# Fitting a minibinder to a CheY-like receiver domain

This site posed a mixed chemical problem: a binder had to cover a helical patch of isoleucine and leucine while accommodating an aspartate and a lysine on the same face. The target was a CheY-like receiver domain-containing protein from Solitalea.

Target sequence: MFFFPNIELRGDNLRITSTKTLNFEWMENFIYNSALIIDDSTIDNLIHKKILVNYHFVKNVHCVVSVKDGLDYLQTQFDKKADLPELIFLDIRMPDMNGFDFLKMFEQLEPAILEKCKIYMLSSSLDPVDHERIANYKFVKKFLGKPLTRQILEEEFSAQSEVDQ

Starting 91-residue minibinder: MKKLSKQKIKEMFKNASPEAQELIKRAAKGGEPDPEDLLNELTEEQMQVILERAADEGYDVESFNPANMTEDEKELLILLAIRLYKKYYQQ

Co-folded model of the target and the binder:
């Protein structure tokens, strides 16, 4: 396993003592500390969590299966003065309340939550109408295809794109 | 072509050991199986079917080798097996 050197490092790194015998669990260099995944599919949540953690993009991933549970989690973390997720991966298509219902309610949360959390919408298909709808929400950064892959995550979260622009 | 692949997937689960079937069913209901327990019950041919179908669905698993996987790859394979079971066997 190798690490991308142009990725932002967190301050919880372990010191390197040997290059040939590196234990990456002790040298966990993650781009982000925390994320929330909101998707009604429990198995898809677990798969995406595994991908995010295994490729060292996010250290701590919390998964919920509904819009309400996502909002409750955010409010709970805020009330406890605990870490808010830096990233939210939000599935568009969920029963009862969908991803756009989440966005409407998220917009009404405390400003500290809105400033901290960057939302990435997940979709199995791209609908131009859905793209137009997210333009109304400044805290939504982009649509990403499902499933999340290492390539998608590298392209979106690599510091390489910032260097080129 | 999809019907042939679907039959192969269903036959794979039907021919899995009783232990593998129970582990997959429990995991599909929200359990967290030990990857080594389930992997010990799957053949390399069954793992390859799971990986081929996952690759068709867009997962980045073409480099996985059932004969020699890292621990992280094994854990992802198990989750993909559960997902495949839910998609084709529980429908």
């Amino acid at each position: 396993m190798f690490f991308f050197p142009n990725i932002e490092l967190r301050g919880d790194n372990l010191r390197i003592t040997s290059t040939k015998t590196l234990n990456f669990e002790w040298m966990e260099n993650f781009i982000y500390n925390s994320a929330l995944i909101i998707d009604d599919s429990t198995i898809d949540n677990l798969i995406h969590k595994k991908i995010l953690v295994n490729y060292h993009f996010v250290k701590n991933v919390h998964c919920v299966v509904s819009v309400k549970d996502g909002l409750d989690y955010l409010q709970t973390q805020f009330d406890k003065k605990a870490d808010l997720p830096e990233l939210i991966f939000l599935d568009i298509r969920m029963p009862d309340m969908n991803g756009f219902d989440f966005l409407k309610m998220f917009e009404q949360l405390e400003p500290a939550i809105l400033e901290k959390c960057k939302i990435y919408m997940l979709s199995s298909s791209l609908d131009p109408v859905d793209h137009e709808r997210i333009a109304n929400y400044k805290f939504v950064k982009k649509f990403l295809g499902k499933p999340l892959t290492r390539q998608i995550l590298e392209e979106e979260f690599s510091a390489q794109s910032e260097v080129d622009q | 072509m999809k019907k042939l692949s679907k039959q192969k997937i269903k036959e794979m689960f039907k021919n899995a050991s009783p232990e593998a079937q129970e582990l997959i069913k429990r995991a599909a209901k929200g359990g967290e199986p030990d990857p080594e327990d389930l992997l010990n019950e799957l053949t390399e041919e069954q793992m390859q079917v799971i990986l081929e179908r996952a690759a068709d669905e867009g997962y980045d698993v073409e480099s996985f080798n059932p004969a020699n996987m890292t621990e992280d790859e094994k854990e992802l394979l198990i989750l993909l097996a559960i997902r495949l079971y839910k998609k084709y066997y529980q429908q």

All structures and outcomes here were computed rather than measured, so read each binding effect as a prediction.

The binder's fifth helix supplied most of the starting interface. Its Leu79 lay across the hydrophobic patch, flanked by Glu75 and Arg83, which paired with target Lys50 and Asp44, respectively. Each trial was made from the best design so far, called the parent, and compared with it. Only improvements were carried forward.

## Trial 1: p.Glu75Lys

With p.Glu75Lys in place, the binder was predicted to bind far worse. Binder Glu75 had rested against target Lys50 in a salt bridge, and the variant could not be placed reliably. Reversing the charge probably turned attraction into repulsion.

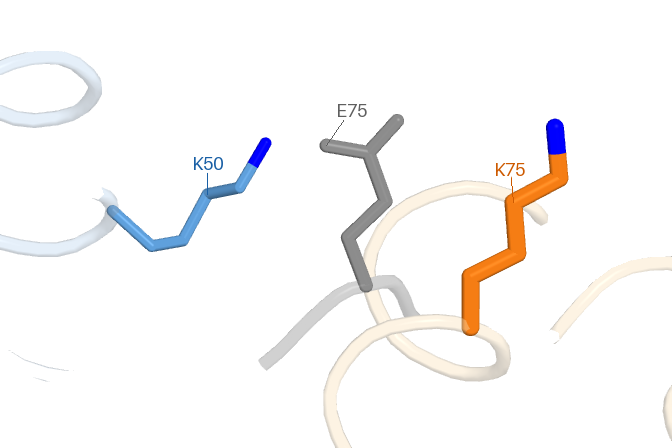
The p.Glu75Lys variant laid onto the parent's pose at target Lys50, with the old side chain gray, the new one orange and target residues blue. Only one of the repeated predictions is pictured each time, with dashes for its possible hydrogen bonds; the text follows the consensus of the predictions, so the two can differ.

## Trial 2: p.Tyr59Leu and p.Arg83Asn

Modelled binding, given p.Tyr59Leu and p.Arg83Asn, dropped sharply. Binder Tyr59 had reached from a loop to target Ile47 and Pro147, while binder Arg83 covered target Ile43 and Ile47 and paired with Asp44. No dependable pose remained. Both replacements were smaller and may have fallen short, but their effects could not be separated.

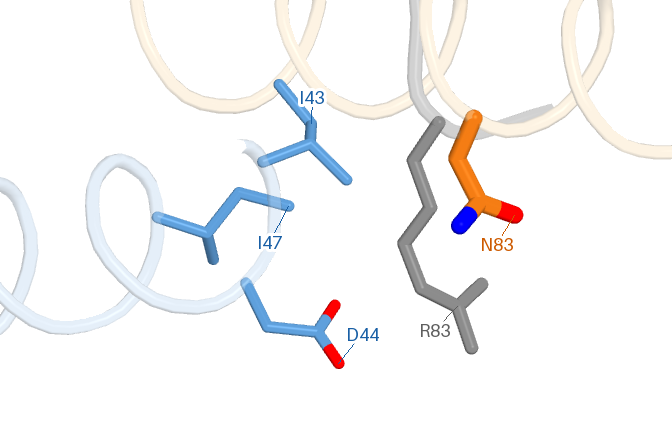
The p.Arg83Asn substitution overlaid on the parent's pose, with target Ile43, Asp44 and Ile47.

## Trial 3: p.Arg83Tyr

For p.Arg83Tyr, the computed verdict was a large loss. The model found no convincing placement. A tyrosine ring could in principle cover the target's isoleucines, but it could not replace arginine's salt bridge to target Asp44, a likely reason for the drop.

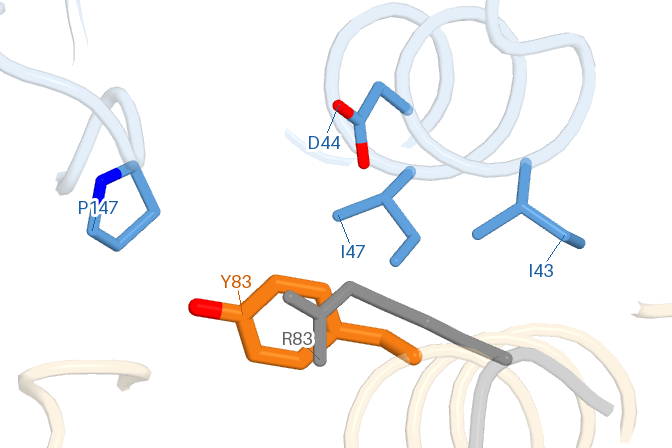
The p.Arg83Tyr substitution with target Ile43, Asp44, Ile47 and Pro147.

## Trial 4: p.Asp60Tyr

When p.Asp60Tyr was introduced, the prediction was severe impairment. Binder Asp60, in a loop, had sat against target Thr149, and the variant's pose was uncertain. The ring may have been too bulky, or the negative charge may have been useful near target Arg150.

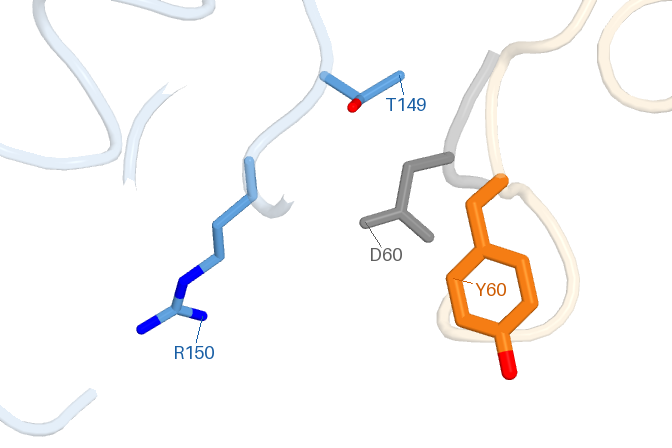
The p.Asp60Tyr variant on the parent's pose, with target Thr149 and Arg150.

## Trial 5: p.Glu32Leu and p.Leu76Met

With p.Glu32Leu and p.Leu76Met in place, the binder was expected to bind better. Its loop residue Glu32 had lacked a steady partner, whereas Leu32 met target Leu46. On the fifth helix, Met76 kept leucine's contact with target Lys50 and added Ile47, although binder Leu79 lost target Ile43.

A newly nonpolar loop residue and a longer, flexible methionine plausibly covered more of the hydrophobic patch. Neither was tested alone, and both passed into the new parent.

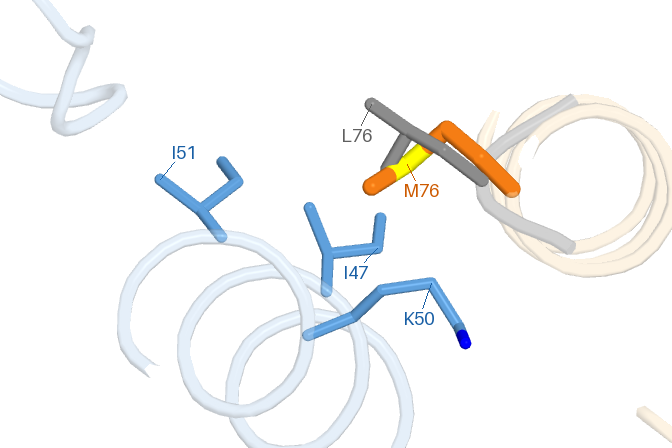
The p.Leu76Met substitution with target Ile47, Lys50 and Ile51.

## Trial 6: p.Tyr59Pro and p.Leu79Ala

Predicted binding, given p.Tyr59Pro and p.Leu79Ala, fell steeply. Binder Leu79 had spanned target Leu46, Ile47 and Lys50, and binder Tyr59 had covered target Ile47 and Pro147. No reliable arrangement emerged. Together the substitutions probably removed too much nonpolar surface, and proline may also have distorted the loop.

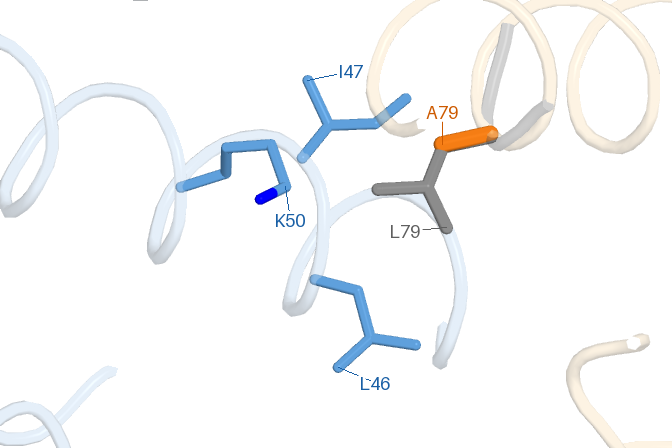
The p.Leu79Ala substitution on the parent's pose, with target Leu46, Ile47 and Lys50.

## Trial 7: p.Arg83Gln

The modelled verdict on p.Arg83Gln was a large loss. Binder Arg83 had bridged to target Asp44 and leaned on Ile47, while the variant had no trustworthy pose. Glutamine, though able to donate hydrogen bonds, was shorter and neutral, suggesting that polarity alone was insufficient.

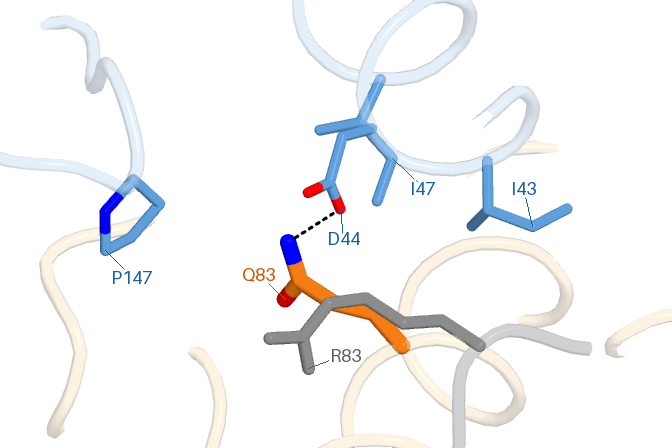
The p.Arg83Gln substitution with target Ile43, Asp44, Ile47 and Pro147.

## Trial 8: p.Tyr59His

Once p.Tyr59His was introduced, computed binding was badly impaired. The binder's tyrosine had lain against target Ile47 and Pro147, and with histidine the placement became uncertain. A smaller, more polar ring presumably made a poorer cover for those nonpolar side chains.

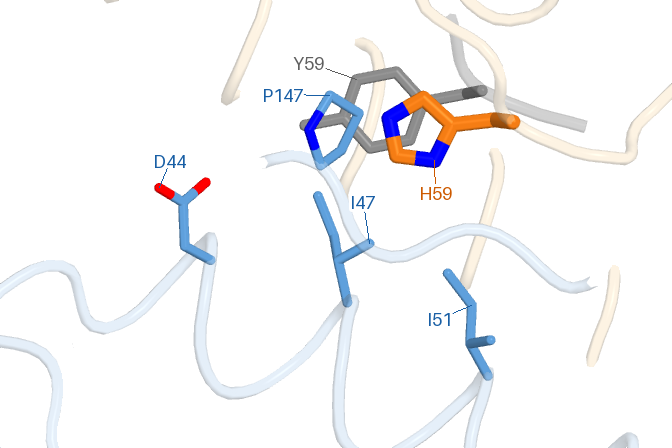
The p.Tyr59His substitution with target Asp44, Ile47, Ile51 and Pro147.

## Trial 9: p.Gly58Pro and p.Glu75Asp

Carrying p.Gly58Pro and p.Glu75Asp, the binder was predicted to bind much worse. Its Gly58 had only grazed target Pro147 and Thr149, while its Glu75 paired with target Lys50. The model settled on no clear pose. Aspartate kept the charge but may have lacked the reach, or proline may have strained the loop.

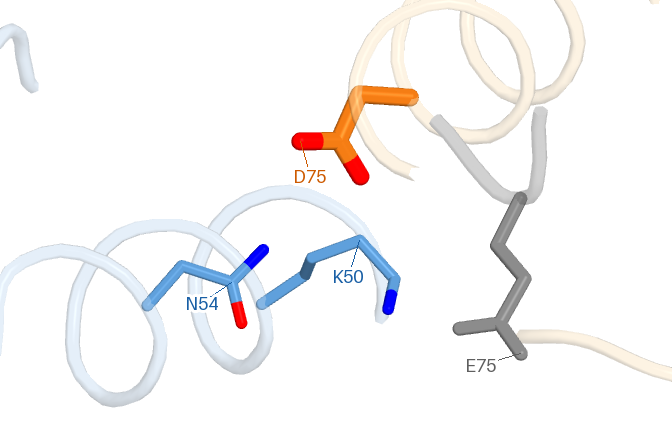
The p.Glu75Asp substitution on the parent's pose, with target Lys50 and Asn54.

## Trial 10: p.Glu57Tyr and p.Asp60Lys

Expected binding, given p.Glu57Tyr and p.Asp60Lys, dropped heavily. On the binder's fourth helix, Glu57 had just brushed target Pro147, whereas Tyr57 pressed against Ile47, Ile51 and Pro147. Binder Asp60 had skimmed target Tyr55 and Arg150, but Lys60 found no steady partner.

The pose shifted. Binder Asp72 gained a hydrogen bond to target Asn54, but binder Leu32 and Tyr59 lost their hydrophobic contacts. The new tyrosine may have displaced Tyr59, and the lysine may have been repelled by target Arg150.

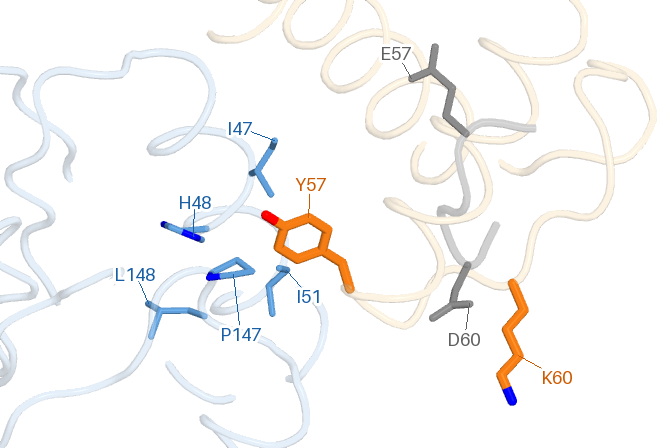
The p.Glu57Tyr and p.Asp60Lys substitutions, with the parent laid onto the new pose, and target Ile47, His48, Ile51, Pro147 and Leu148.

## Trial 11: p.Glu75Tyr

For p.Glu75Tyr, the predicted verdict was a large loss. Tyrosine could not reproduce the salt bridge to target Lys50, and the complex was poorly defined. As with lysine at this binder position, the missing carboxylate was the simplest explanation.

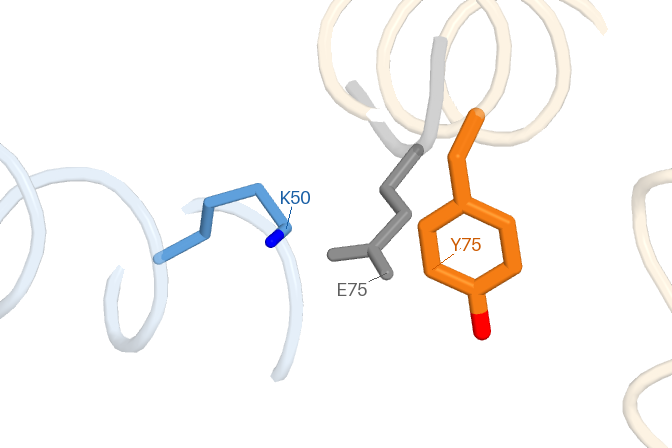
The p.Glu75Tyr variant on the parent's pose, with target Lys50.

## Trial 12: p.Glu57Met and p.Asp72Asn

When p.Glu57Met and p.Asp72Asn were introduced, modelled binding was greatly impaired. Binder Met57 stayed peripheral, near target Pro147 and Thr149. Binder Asp72 had lightly touched target Lys50 and Asn54, whereas Asn72 hydrogen-bonded to Asn54, and binder Leu79 regained target Ile43. These contacts did not explain the loss, though removing negative charge near Lys50 may have contributed.

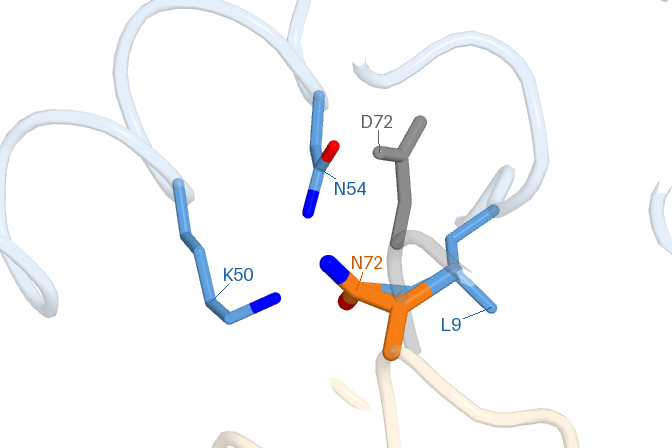
The p.Asp72Asn substitution, with the parent laid onto the new pose, and target Leu9, Lys50 and Asn54.

## Trial 13: p.Arg83Leu

With p.Arg83Leu in place, the binder was expected to bind far worse. Leucine might have suited target Ile47 but offered nothing to Asp44, and no credible pose resulted. Every replacement tried at this position removed the positive charge, pointing to the salt bridge as the probable requirement.

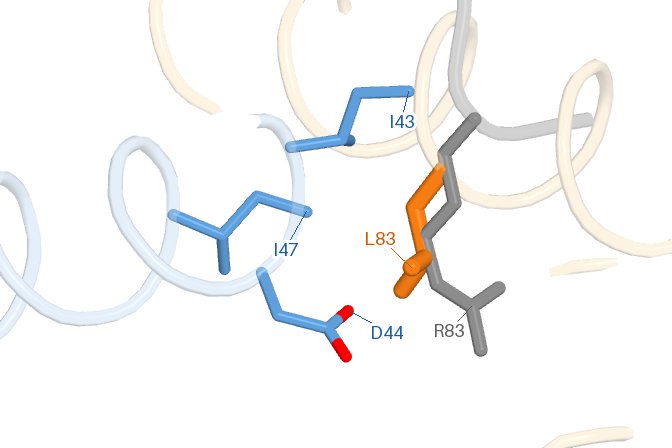
The p.Arg83Leu substitution with target Ile43, Asp44 and Ile47.

## Trial 14: p.Lys86Gln

Predicted binding, given p.Lys86Gln, rose. At this position on the binder's fifth helix, lysine and glutamine both made only glancing contact with target Ile43, so the contacts did not account for the gain. A neutral side chain may have been easier to accommodate beside a hydrophobic patch. This variant became the parent.

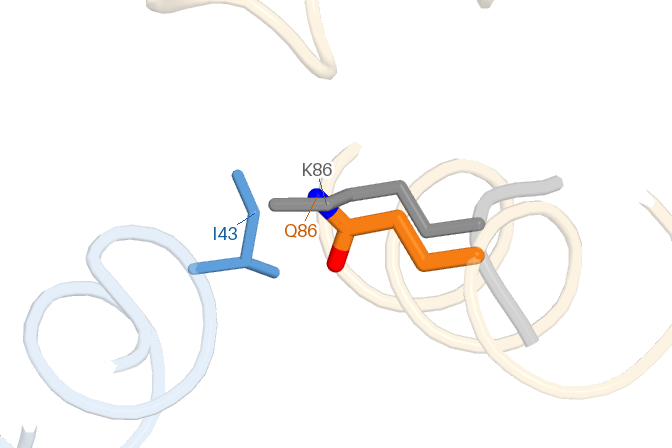
The p.Lys86Gln substitution with target Ile43.

## Trial 15: p.Asp56Gln and p.Ser63Asp

The computed verdict on p.Asp56Gln with p.Ser63Asp was a loss. Neither binder position, in the fourth helix and a loop respectively, held a steady target contact before or after. Binder Leu32 nevertheless came away from target Leu46, suggesting an indirect effect.

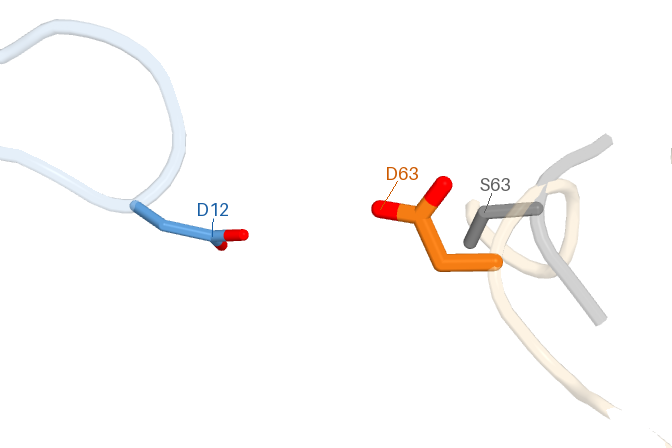
The p.Ser63Asp substitution with target Asp12.

## Trial 16: p.Glu62Pro

When p.Glu62Pro was introduced, the prediction was impairment. This binder loop position had no lasting target contact in either form. Elsewhere, binder Tyr59 gained a hydrogen bond to target Asp44 and binder Leu79 reached target Ile43, but binder Arg83 lost target Ile47. Proline may have reshaped the loop and disturbed the neighbouring fit.

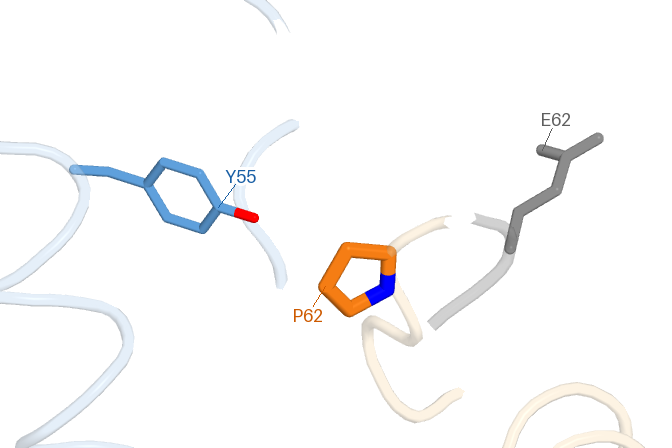
The p.Glu62Pro substitution, with the parent laid onto the new pose, and target Tyr55.

## Trial 17: p.Thr70Asp

With p.Thr70Asp in place, the binder was predicted to bind about the same. Neither side chain at this binder loop position engaged the target steadily, which probably left the added charge with little effect. The parent was kept.

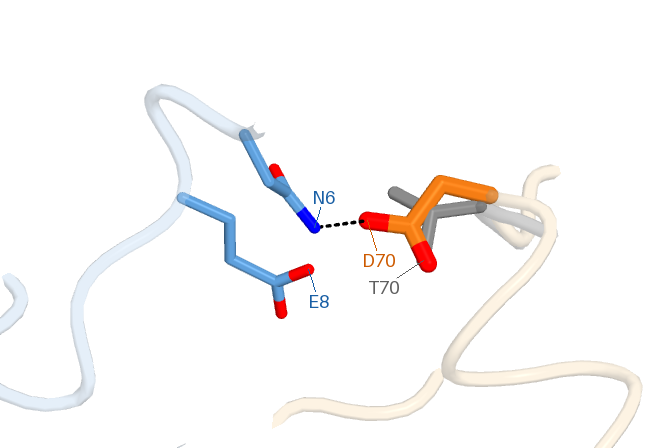
The p.Thr70Asp substitution, with the parent laid onto the new pose, and target Asn6 and Glu8.

## The resulting design and what the predictions favored

The best design came from trial 14 and carried p.Glu32Leu, p.Leu76Met and p.Lys86Gln. It was predicted to bind far better than the start, with a confidently modelled interface.

Final sequence: MKKLSKQKIKEMFKNASPEAQELIKRAAKGGLPDPEDLLNELTEEQMQVILERAADEGYDVESFNPANMTEDEKEMLILLAIRLYQKYYQQ

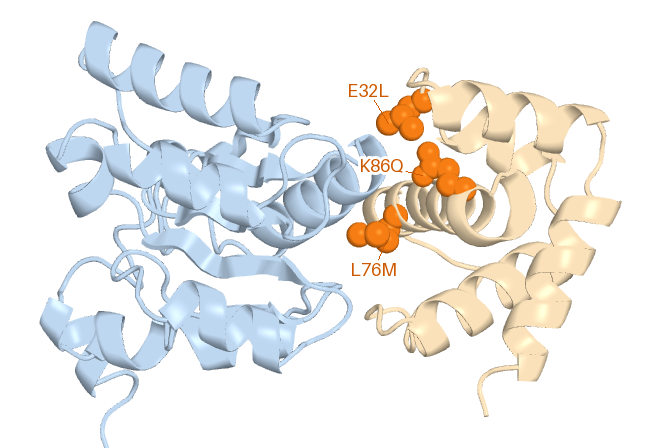
The whole final complex, with the target pale blue, the binder pale orange and side chains that differ from the start as orange spheres.

The predictions favored a hydrophobic centre between complementary charges. Binder Leu32, Met76, Leu79 and Ile82 together covered target Ile43, Leu46, Ile47 and Ile51, suggesting a need for sizeable nonpolar side chains, although none of these positions was varied alone. Binder Tyr59 extended that cover to target Pro147, and its large ring was strongly preferred to histidine.

On one flank, the models favored the long, positive binder Arg83 against target Asp44. On the other, they favored binder Glu75 against target Lys50, joined in the final complex by a salt bridge from binder Asp72. The small, acidic binder Asp60 rested on target Thr149 and hydrogen-bonded to the backbone of target Arg150.

The predictions argued against neutralizing or reversing those charges, shrinking the hydrophobic cover, or putting proline into the loop around binder Tyr59. They also gave no reward to variants that gained contacts while pulling binder Tyr59 or Arg83 off target Ile47.